Biochemist: One target residue stands out to me: a phenylalanine near the C-terminal end of the chain, touched by more binder residues than any other. The target is a bacterial PIN domain-containing protein, and the binder is a nanobody. Here are the starting sequences, numbered sequentially along each chain.

Target: MSCFLDTHITIWLYEKRLDLLSEKAKQYIEKNDLFISPVVKLEIEYLFEIKKIKDNSETICNFLEKTIDLKIEKSSFPEIIKISLNEKWTRDPFDRIIVAHSKLKDYTLISKDKKINKNYFRTLY
Starting nanobody: EVQLVESGGGLVQTGDSLRLSCAASGSLFSIAAMAWFRQAPGKQRELVARVLGGGFTDYADFAKVRFTISRDTAKQTVYLQMSSLRPEDTAVYYCAVDSNARTYWGQGTQVTVSS

In silico complex, binder last:
């Protein structure tokens, strides 16, 4: 099966911060193919630009592709946006798009975000 | 279009078992996620158990010893086997299905556990 990672989970895997994940989330990640929405790559680059993280999106995504076979999911952006218009429980456009992309694919989303967990029951942490 | 019908609720005594069923009447993707939620009077709806894509099951802490979720894919039905029921398990139990970029909810079935 396949799952999505949110931005924080992606960064934590890069930094080897598995201590921040539950045992269930680690098991799910180990048994599934790993994807991110393209918007996660954008958010990583933003965090790099504002000095919240030390490495840019190309470095992080290329490393994770080589080490854990992380892929960027390639569904139609207009289709993702159409679904995201229904995610009114947050004003965060990154979260709306990430959850919408996960819904489009019927994938589990790995995330510790409390609002995401409350509003998408396929969310695991 | 998917409709969900829960059944199996009722009035039981502390220590009893119940099996809830939820049947889907429309077409689901094979990777649909199915779940049971519950809502006690005056409380927020909470996850009880879920089965995710690939058959991965997950439980709330209060449920992981006493409850078992399962599904029959051919019948598009998800079950919740509840054992060792306690008065605090009294709630309306809702079936939920996530499929085709939508979440579908059943009408709920009442479970009441007397002392």
């Amino acid at each position: 099966m396949s799952c999505f990672l949110d931005t924080h989970i992606t960064i934590w895997l890069y930094e080897k911060r598995l201590d921040l994940l539950s045992e269930k989330a680690k098991q799910y990640i180990e048994k599934n193919d790993l994807f991110i929405s393209p918007v996660v790559k954008l958010e990583i680059e933003y965090l790099f630009e504002i000095k919240k993280i030390k490495d840019n999106s190309e470095t992080i995504c290329n490393f994770l592709e080589k080490t854990i076979d992380l892929k960027i999911e390639k569904s139609s952006f207009p289709e993702i946006i159409k679904i995201s218009l229904n995610e009114k429980w947050t004003r965060d456009p990154f979260d709306r798009i990430i959850v919408a992309h996960s819904k489009l694919k019927d994938y589990t989303l790995i995330s510790k975000d409390k609002k995401i967990n409350k509003n998408y029951f396929r969310t695991l942490y | 279009e998917v409709q969900l019908v829960e059944s199996g609720g009722g009035l039981v005594q502390t220590g009893d078992s119940l099996r809830l069923s939820c049947a889907a009447s429309g077409s689901l993707f094979s990777i649909a996620a199915m779940a049971w939620f519950r809502q006690a009077p005056g409380k927020q709806r909470e996850l009880v158990a879920r089965v995710l894509g690939g058959g991965f099951t997950d439980y709330a802490d209060f449920a992981k010893v006493r409850f078992t979720i399962s599904r029959d894919t051919a019948k598009q039905t998800v079950y919740l086997q509840m054992s060792s029921l306690r008065p605090e398990d009294t709630a309306v139990y809702y079936c939920a299905v996530d499929s085709n970029a939508r979440t579908y909810w059943g009408q709920g079935t009442q479970v009441t556990v007397s002392s």

Structural biologist: That phenylalanine is the target's F121. In the starting model the binder's A35, F37, A96, D98 and T103 pack on it, and the side chain of R50 hydrogen-bonds to its backbone. Charged and polar neighbours surround it: the target's D106 and R122 face CDR1 and CDR3, while K24 and Y28 face CDR2. Structures and outcomes here are all computed, not measured: each binding change reflects how a structure prediction model scores that variant's interface. Whether any design really binds is unknown.

Biochemist: Let's start in CDR3, with D98→E and N100→H together. Does this pair make the binder stick better to the target?

Structural biologist: No, it is predicted to make binding much worse. In the baseline, D98 packs on the target's F121 and R122 and forms a salt bridge with R122, though it also sits near D106, a like charge. N100 hydrogen-bonds to D106 through its backbone. With both substitutions, the model no longer places either residue dependably. E98 keeps the negative charge, so added size is a likelier problem than lost charge, but the pair can't be separated. The baseline stays as it was.

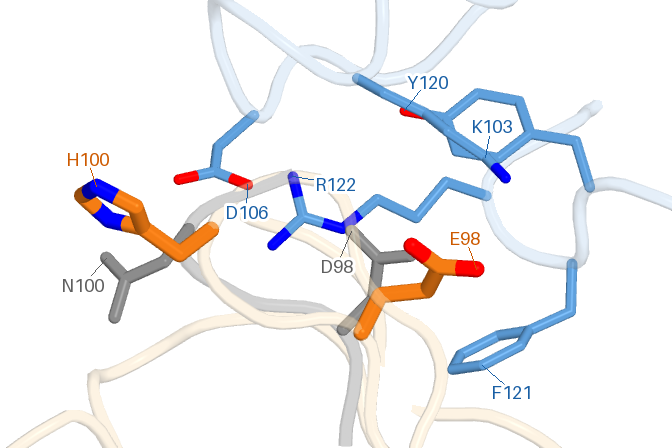
D98→E and N100→H, with the old side chains in gray, the new ones in orange and target residues K103, D106, Y120, F121 and R122 in blue. In every panel, a dashed line is a polar contact in that particular model; the text follows the consensus of the predictions, so the two can differ.

Biochemist: Next door in CDR3 is S99. Would the S99→G variant be preferred over the baseline for engaging the target?

Structural biologist: No, the baseline is predicted to bind better. S99 only brushes the target's D106 and R122, and G99 has no reliably modelled position. Such thin contacts don't really explain the decline. The starting design remains the baseline.

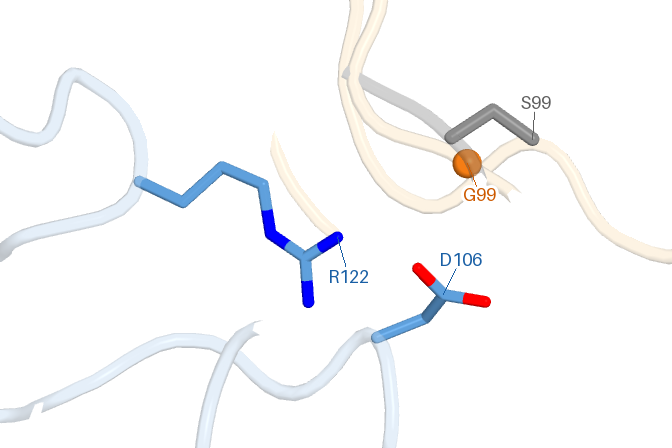
S99→G, shown with target residues D106 and R122.

Biochemist: Over to CDR1. F29 is a large hydrophobic residue with only a glancing contact to the target's D106. I'm tempted to drop F29→S from the panel. Would that mean missing a better binder?

Structural biologist: Yes, keep it; it is predicted to bind better. S29 gains a hydrogen bond to D106, where F29 had almost nothing. I infer that a small polar side chain suits this acidic neighbour better than a greasy ring. S29 is carried forward into the new baseline.

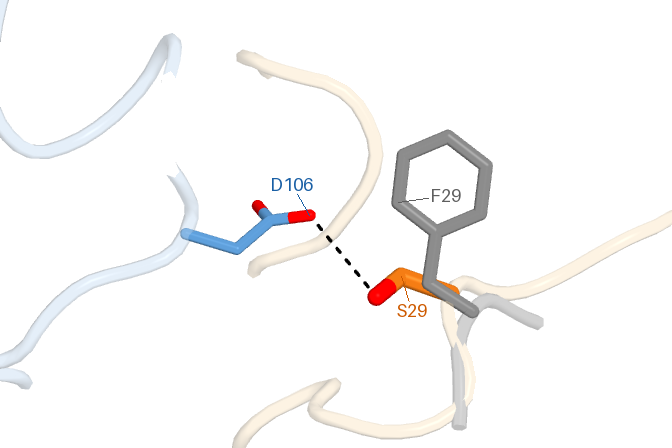
F29→S, shown with target residue D106.

Biochemist: Now two residues that meet F121: R50 in CDR2 and A96 in CDR3. Any predicted binding penalty from R50→T with A96→I?

Structural biologist: Yes, a large one. R50 uses its side chain to hydrogen-bond to the target's backbone at F121 and T123, and A96 packs on F121. Neither replacement is placed with confidence. Threonine is much shorter than arginine and isoleucine is bulkier than alanine, so either could plausibly do harm, and this trial can't say which does. The baseline keeps R50 and A96.

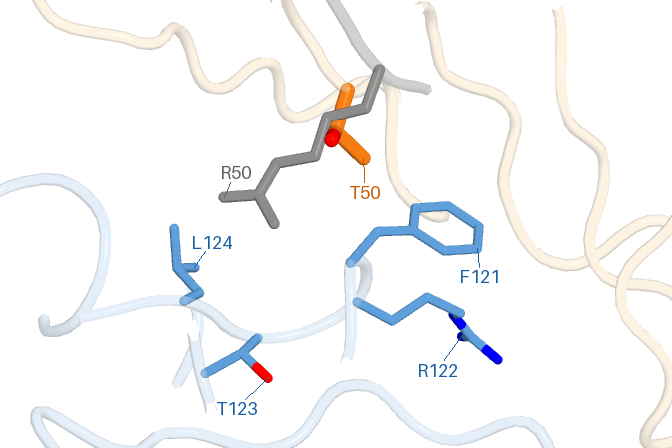
R50→T, shown with target residues F121, R122, T123 and L124.

Biochemist: Another pair spans two loops: F56→L in CDR2 and T103→D in CDR3. Does it make the binder stick better?

Structural biologist: No, binding is predicted to get worse. F56 packs on the target's K24, Y28 and L124, but L56 keeps only Y28. T103 packs on F121, and D103 holds no steady contact. Elsewhere, A101 gains packing on L104 while A33 loses F121. A likely reason is the lost packing at both sites, though the shares can't be divided. The baseline is unchanged.

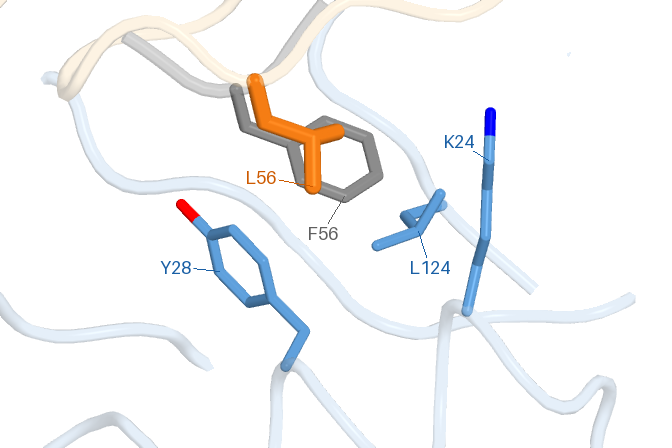
F56→L, shown with target residues K24, Y28 and L124.

Biochemist: Back to position 29, where the baseline serine hydrogen-bonds to D106. Tyrosine also carries a hydroxyl, on a much larger side chain. Would S29→Y be preferred over the baseline?

Structural biologist: No, the baseline is predicted to bind far better. Y29 makes no steady contact with the target. Nearby, I31 loses its packing on M1 and D106 and its backbone hydrogen bond to R122, while A32 picks up packing on D106. The bulk of tyrosine probably disturbs this part of CDR1, and its hydroxyl doesn't make up for that. S29 stays.

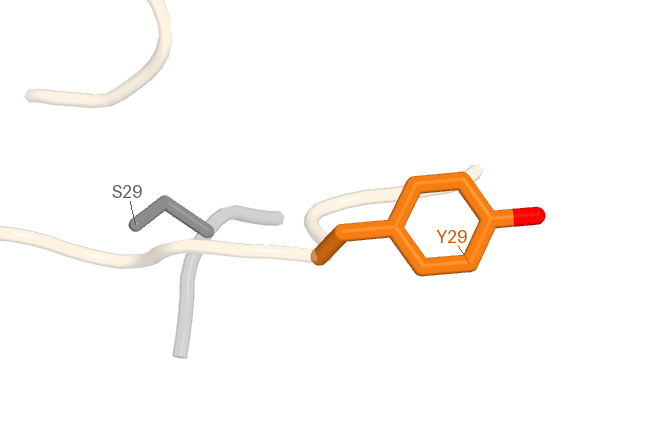
S29→Y, with the old binder laid onto the new pose and no target residue close enough to be drawn.

Biochemist: In CDR3, A101 skims the target's I83, K103, L104 and D106. I'm tempted to drop A101→F from the panel. Would that mean missing a better binder?

Structural biologist: No, drop it; predicted binding declines sharply. F101 does pack on I83, K103 and L104, so the local contact grows. But I31 again loses M1, D106 and its backbone bond to R122, and A32's new packing on D106 and R122 doesn't compensate. I infer that the large ring gains contact here at the expense of CDR1. A101 stays in the baseline.

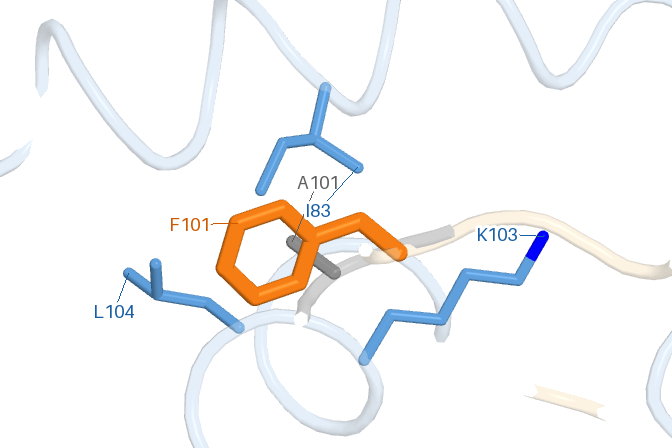
A101→F, shown with target residues I83, K103 and L104.

Biochemist: I31 keeps coming up. It packs on M1 and D106, and its backbone hydrogen-bonds to R122. Any predicted binding penalty from I31→N?

Structural biologist: None; it's a predicted bonus. N31 still packs on M1 and keeps the backbone bond to R122. Its side chain also hydrogen-bonds to the backbone of D106, replacing the isoleucine's packing there. A polar side chain seems to make better use of this polar spot. N31 joins S29 in the new baseline.

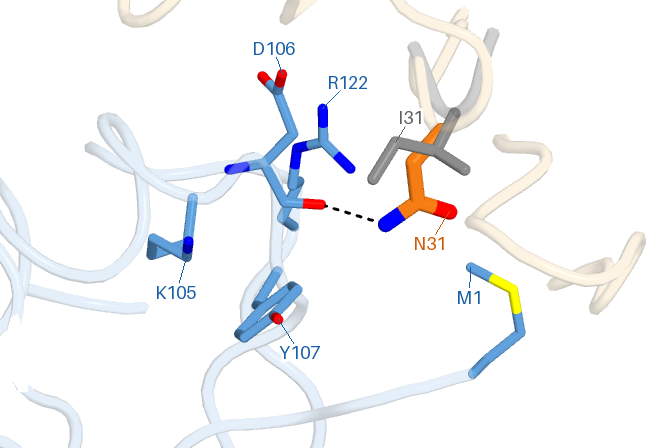
I31→N, shown with target residues M1, K105, D106, Y107 and R122.

Biochemist: Glutamine has the same amide group on a longer side chain. Does N31→Q make the binder stick better?

Structural biologist: No, it is predicted to bind worse. Q31 keeps M1 and the backbone bond to R122, and adds packing on Y107, but it loses the side-chain hydrogen bond to D106's backbone. The amide is unchanged, so the extra length is the probable fault. The baseline keeps N31.

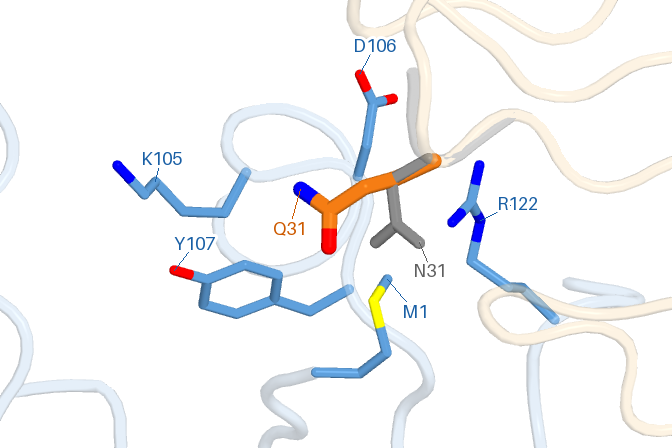
N31→Q, shown with target residues M1, K105, D106, Y107 and R122.

Biochemist: CDR2 has a glycine run. G53 hydrogen-bonds to the target's Y28 through its backbone, and G54 just grazes M1. Would G53→Y with G54→I be preferred over the baseline?

Structural biologist: No, the baseline is predicted to bind better. Y53 packs on M1 and Y28, but the backbone bond to Y28 is gone, and I54 finds no steady contact. Extra side-chain packing apparently doesn't repay what is lost, though the two substitutions can't be judged separately. Both glycines stay.

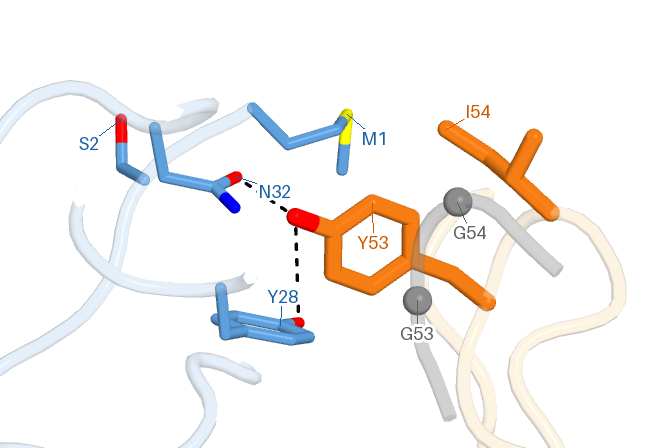
G53→Y and G54→I, shown with target residues M1, S2, Y28 and N32.

Biochemist: F56 is in CDR2 too, packing on K24, Y28 and L124. I'm tempted to drop F56→W from the panel. Would that mean missing a better binder?

Structural biologist: No, it is predicted to bind about the same. W56 still packs on Y28 but loses steady contact with K24 and L124. Those losses alone would suggest a penalty, so the contacts don't fully explain the result; keeping an aromatic ring against Y28 may help. The baseline retains F56.

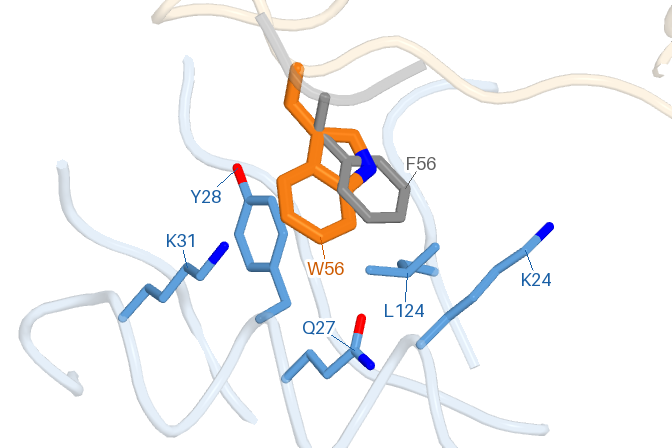
F56→W, shown with target residues K24, Q27, Y28, K31 and L124.

Biochemist: D58, at the far end of CDR2, forms a salt bridge with the target's K24. Any predicted binding penalty from D58→W?

Structural biologist: Yes, a penalty. W58 has no steady contact, so the salt bridge disappears. Other contacts reshuffle: L47 gains F121, L52 gains T108, and A101 gains a backbone bond to D106, while A101 loses I83 and T103 loses F121. The likeliest reason is that an uncharged ring can't replace an acid opposite a lysine. D58 stays.

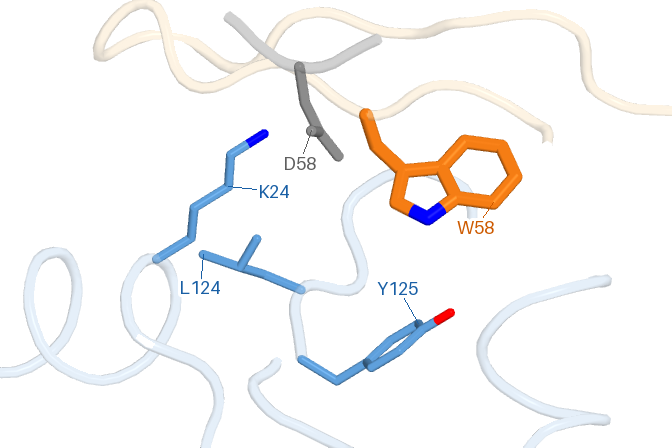
D58→W, shown with target residues K24, L124 and Y125.

Biochemist: In CDR1, A33 packs on F121 and R122. Does the larger A33→I make the binder stick better?

Structural biologist: No, it is predicted to make binding worse. I33 touches the same two residues, so nothing is gained there. Meanwhile N31 trades its hydrogen bond to D106's backbone for packing on D106, and A101 swaps packing on I83 for a backbone bond to D106. The added bulk may be pushing neighbours out of place. The baseline keeps A33.

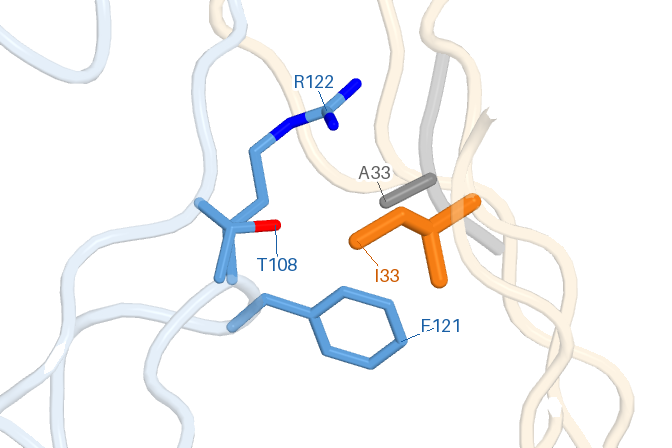
A33→I, shown with target residues T108, F121 and R122.

Biochemist: D98 has an acid, D106, on one side and its salt-bridge partner, R122, on the other. Would the charge-reversing D98→K be preferred over the baseline?

Structural biologist: No, the baseline is predicted to bind far better. K98 has no dependable modelled position, so its contacts can't be read. The salt bridge with R122 is impossible for a lysine, and repulsion between the two positive charges is a reasonable inference, even with D106 nearby. D98 stays for now.

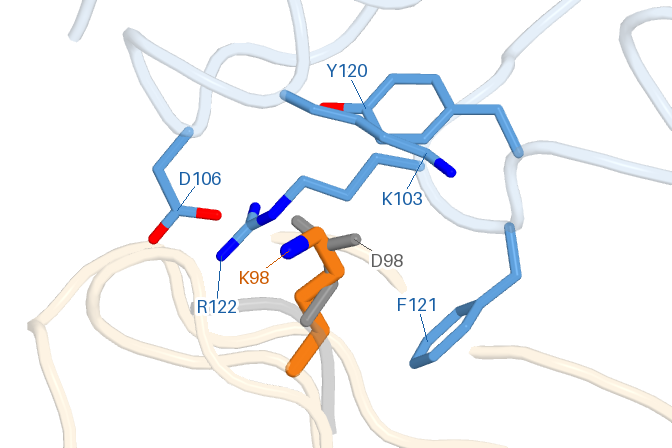
D98→K, shown with target residues K103, D106, Y120, F121 and R122.

Biochemist: Here is a gentler pair: G53→S in CDR2 and A101→G in CDR3. I'm tempted to drop it. Would that mean missing a better binder?

Structural biologist: No, predicted binding is about the same. S53 keeps the backbone bond to Y28 and adds a hydrogen bond to R122. G101 keeps its backbone-to-backbone bond with K103 but loses packing on I83, and N31 loses its bond to D106's backbone. Gains and losses may roughly cancel. The baseline isn't replaced.

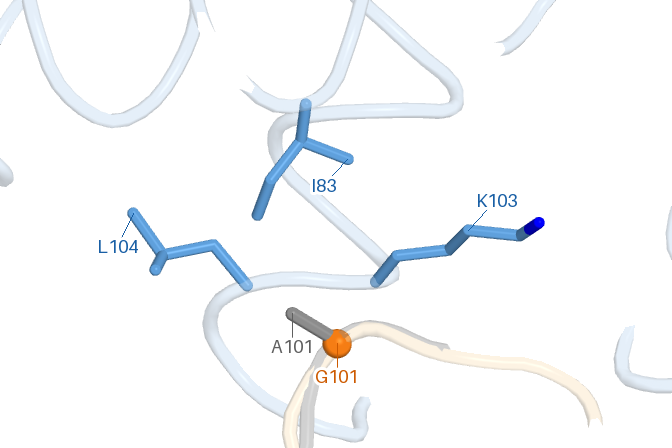
A101→G, shown with target residues I83, K103 and L104.

Biochemist: M34 in CDR1 makes only a marginal contact with F121. Any predicted binding penalty from M34→F?

Structural biologist: None, and no bonus either. F34 makes the same marginal contact, which fits an unchanged prediction: this side chain contributes little directly, whether it is methionine or phenylalanine. M34 remains.

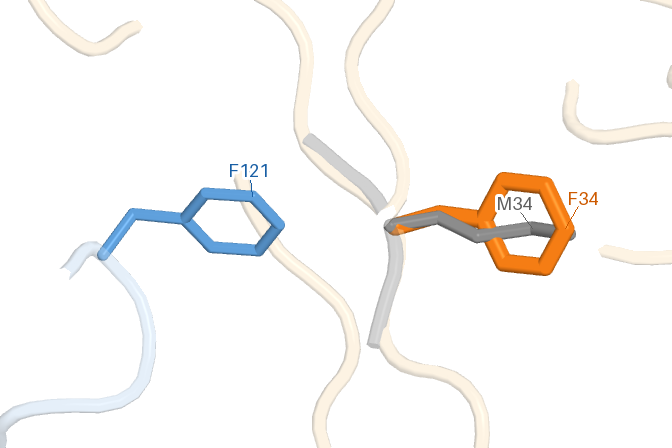
M34→F, shown with target residue F121.

Biochemist: R50 came up earlier only alongside another change. Does R50→Q, on its own, make the binder stick better?

Structural biologist: No, it is predicted to bind worse. Q50 still hydrogen-bonds to F121's backbone and packs on F121, but it loses the backbone of T123. A33 also loses F121, while L52 gains Y28 and T108 and N31 gains packing on D106. Glutamine is shorter than arginine, which probably explains why it holds one backbone site instead of two. R50 stays.

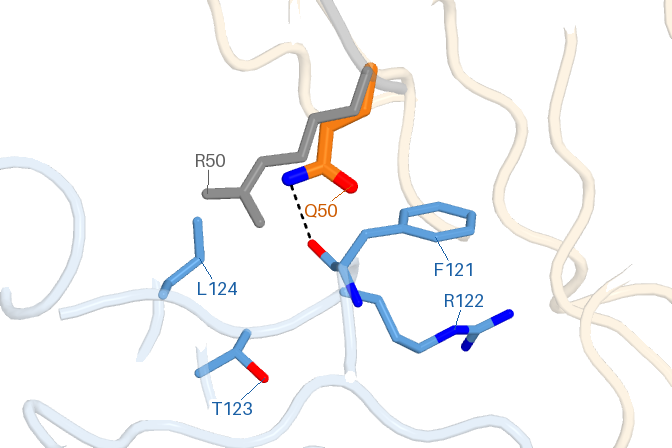
R50→Q, shown with target residues F121, R122, T123 and L124.

Biochemist: Back to the tip of CDR3, with D98→S and S99→G together. This gives up the salt bridge with R122 but also removes the like charge near D106. Would this variant be preferred over the baseline?

Structural biologist: Yes, it is predicted to bind better. S98 hydrogen-bonds to D106 and still packs on F121 and R122, though both the salt bridge and the backbone bond to R122 are gone. G99 merely grazes D106. L52 gains Y28 and A101 gains K103, while S29 and N100 lose their hydrogen bonds to D106. Relief from the clash of like charges is a plausible reason. S99→G alone was predicted to be worse in the starting design, but D98→S hasn't been tested alone, so the credit belongs to the pair. S98 and G99 enter the new baseline.

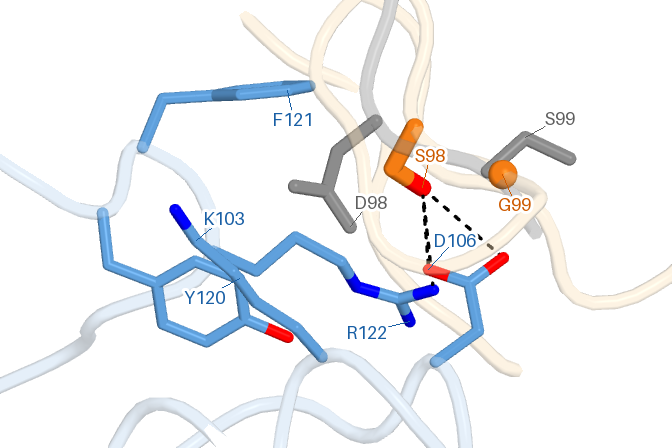
D98→S and S99→G, shown with target residues K103, D106, Y120, F121 and R122.

Biochemist: L28 in CDR1 and T57 in CDR2 have no steady contact with the target. I'm tempted to drop L28→I with T57→E. Would that mean missing a better binder?

Structural biologist: No, it is predicted to bind about the same. I28 and E57 don't touch the target steadily either, which fits the flat result. N31 does lose its hydrogen bond to D106's backbone, with no predicted cost overall. The baseline stands.

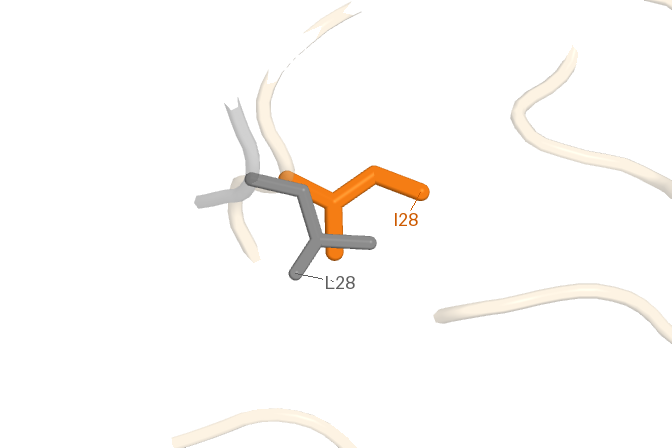
L28→I, with no target residue close enough to be drawn.

Biochemist: That was the last trial. Which design comes out best?

Structural biologist: The one carrying S29, N31, S98 and G99, predicted to bind far better than the starting design.

Best design: EVQLVESGGGLVQTGDSLRLSCAASGSLSSNAAMAWFRQAPGKQRELVARVLGGGFTDYADFAKVRFTISRDTAKQTVYLQMSSLRPEDTAVYYCAVSGNARTYWGQGTQVTVSS

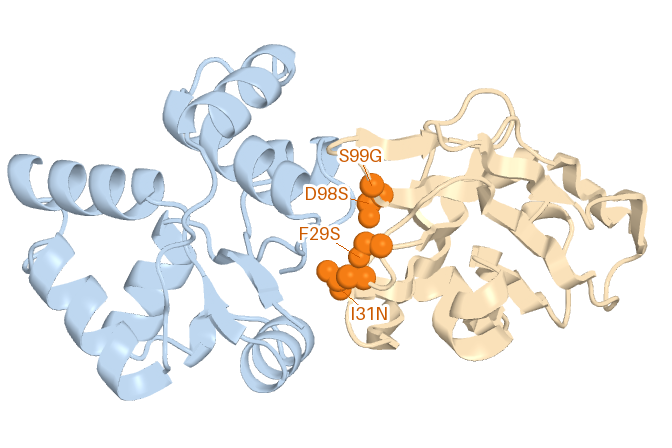
The whole final complex, with the target in pale blue, the binder in pale orange and the side chains that differ from the start as orange spheres.

Biochemist: So what does this target want from a binder?

Structural biologist: Around F121, the predictions favor small residues at 33 and 96, with A35, F37 and T103 completing the packing. Isoleucine at 33 is predicted to cost binding; at 96 it was tried only alongside R50→T. Position 50 wants arginine, long enough to reach the backbone of both F121 and T123.

Near D106 and R122, the predictions favor short polar side chains: serine at 29, asparagine at 31, and serine at 98 when paired with G99. Avoid tyrosine at 29, glutamine at 31 and lysine at 98. Glutamate at 98 also looks poor, though it was tested only with N100→H. In the final model S29 no longer bonds to D106, so its benefit there is less certain.

On the CDR2 side, keep an acid at 58 for K24 and an aromatic at 56 for Y28. Tryptophan does as well as phenylalanine at 56; leucine was tried only with T103→D, and that pair is predicted to be worse. Keep 53 small, so its backbone can bond to Y28. Position 101 should stay small too: phenylalanine is predicted to be costly, while glycine is tolerated together with G53→S.

The broader lesson is that more contact at one position isn't automatically better. F101 and Y53 both gain packing, yet their variants are predicted to bind worse. The predictions favor side chains that fit their spot and leave neighbouring contacts in place.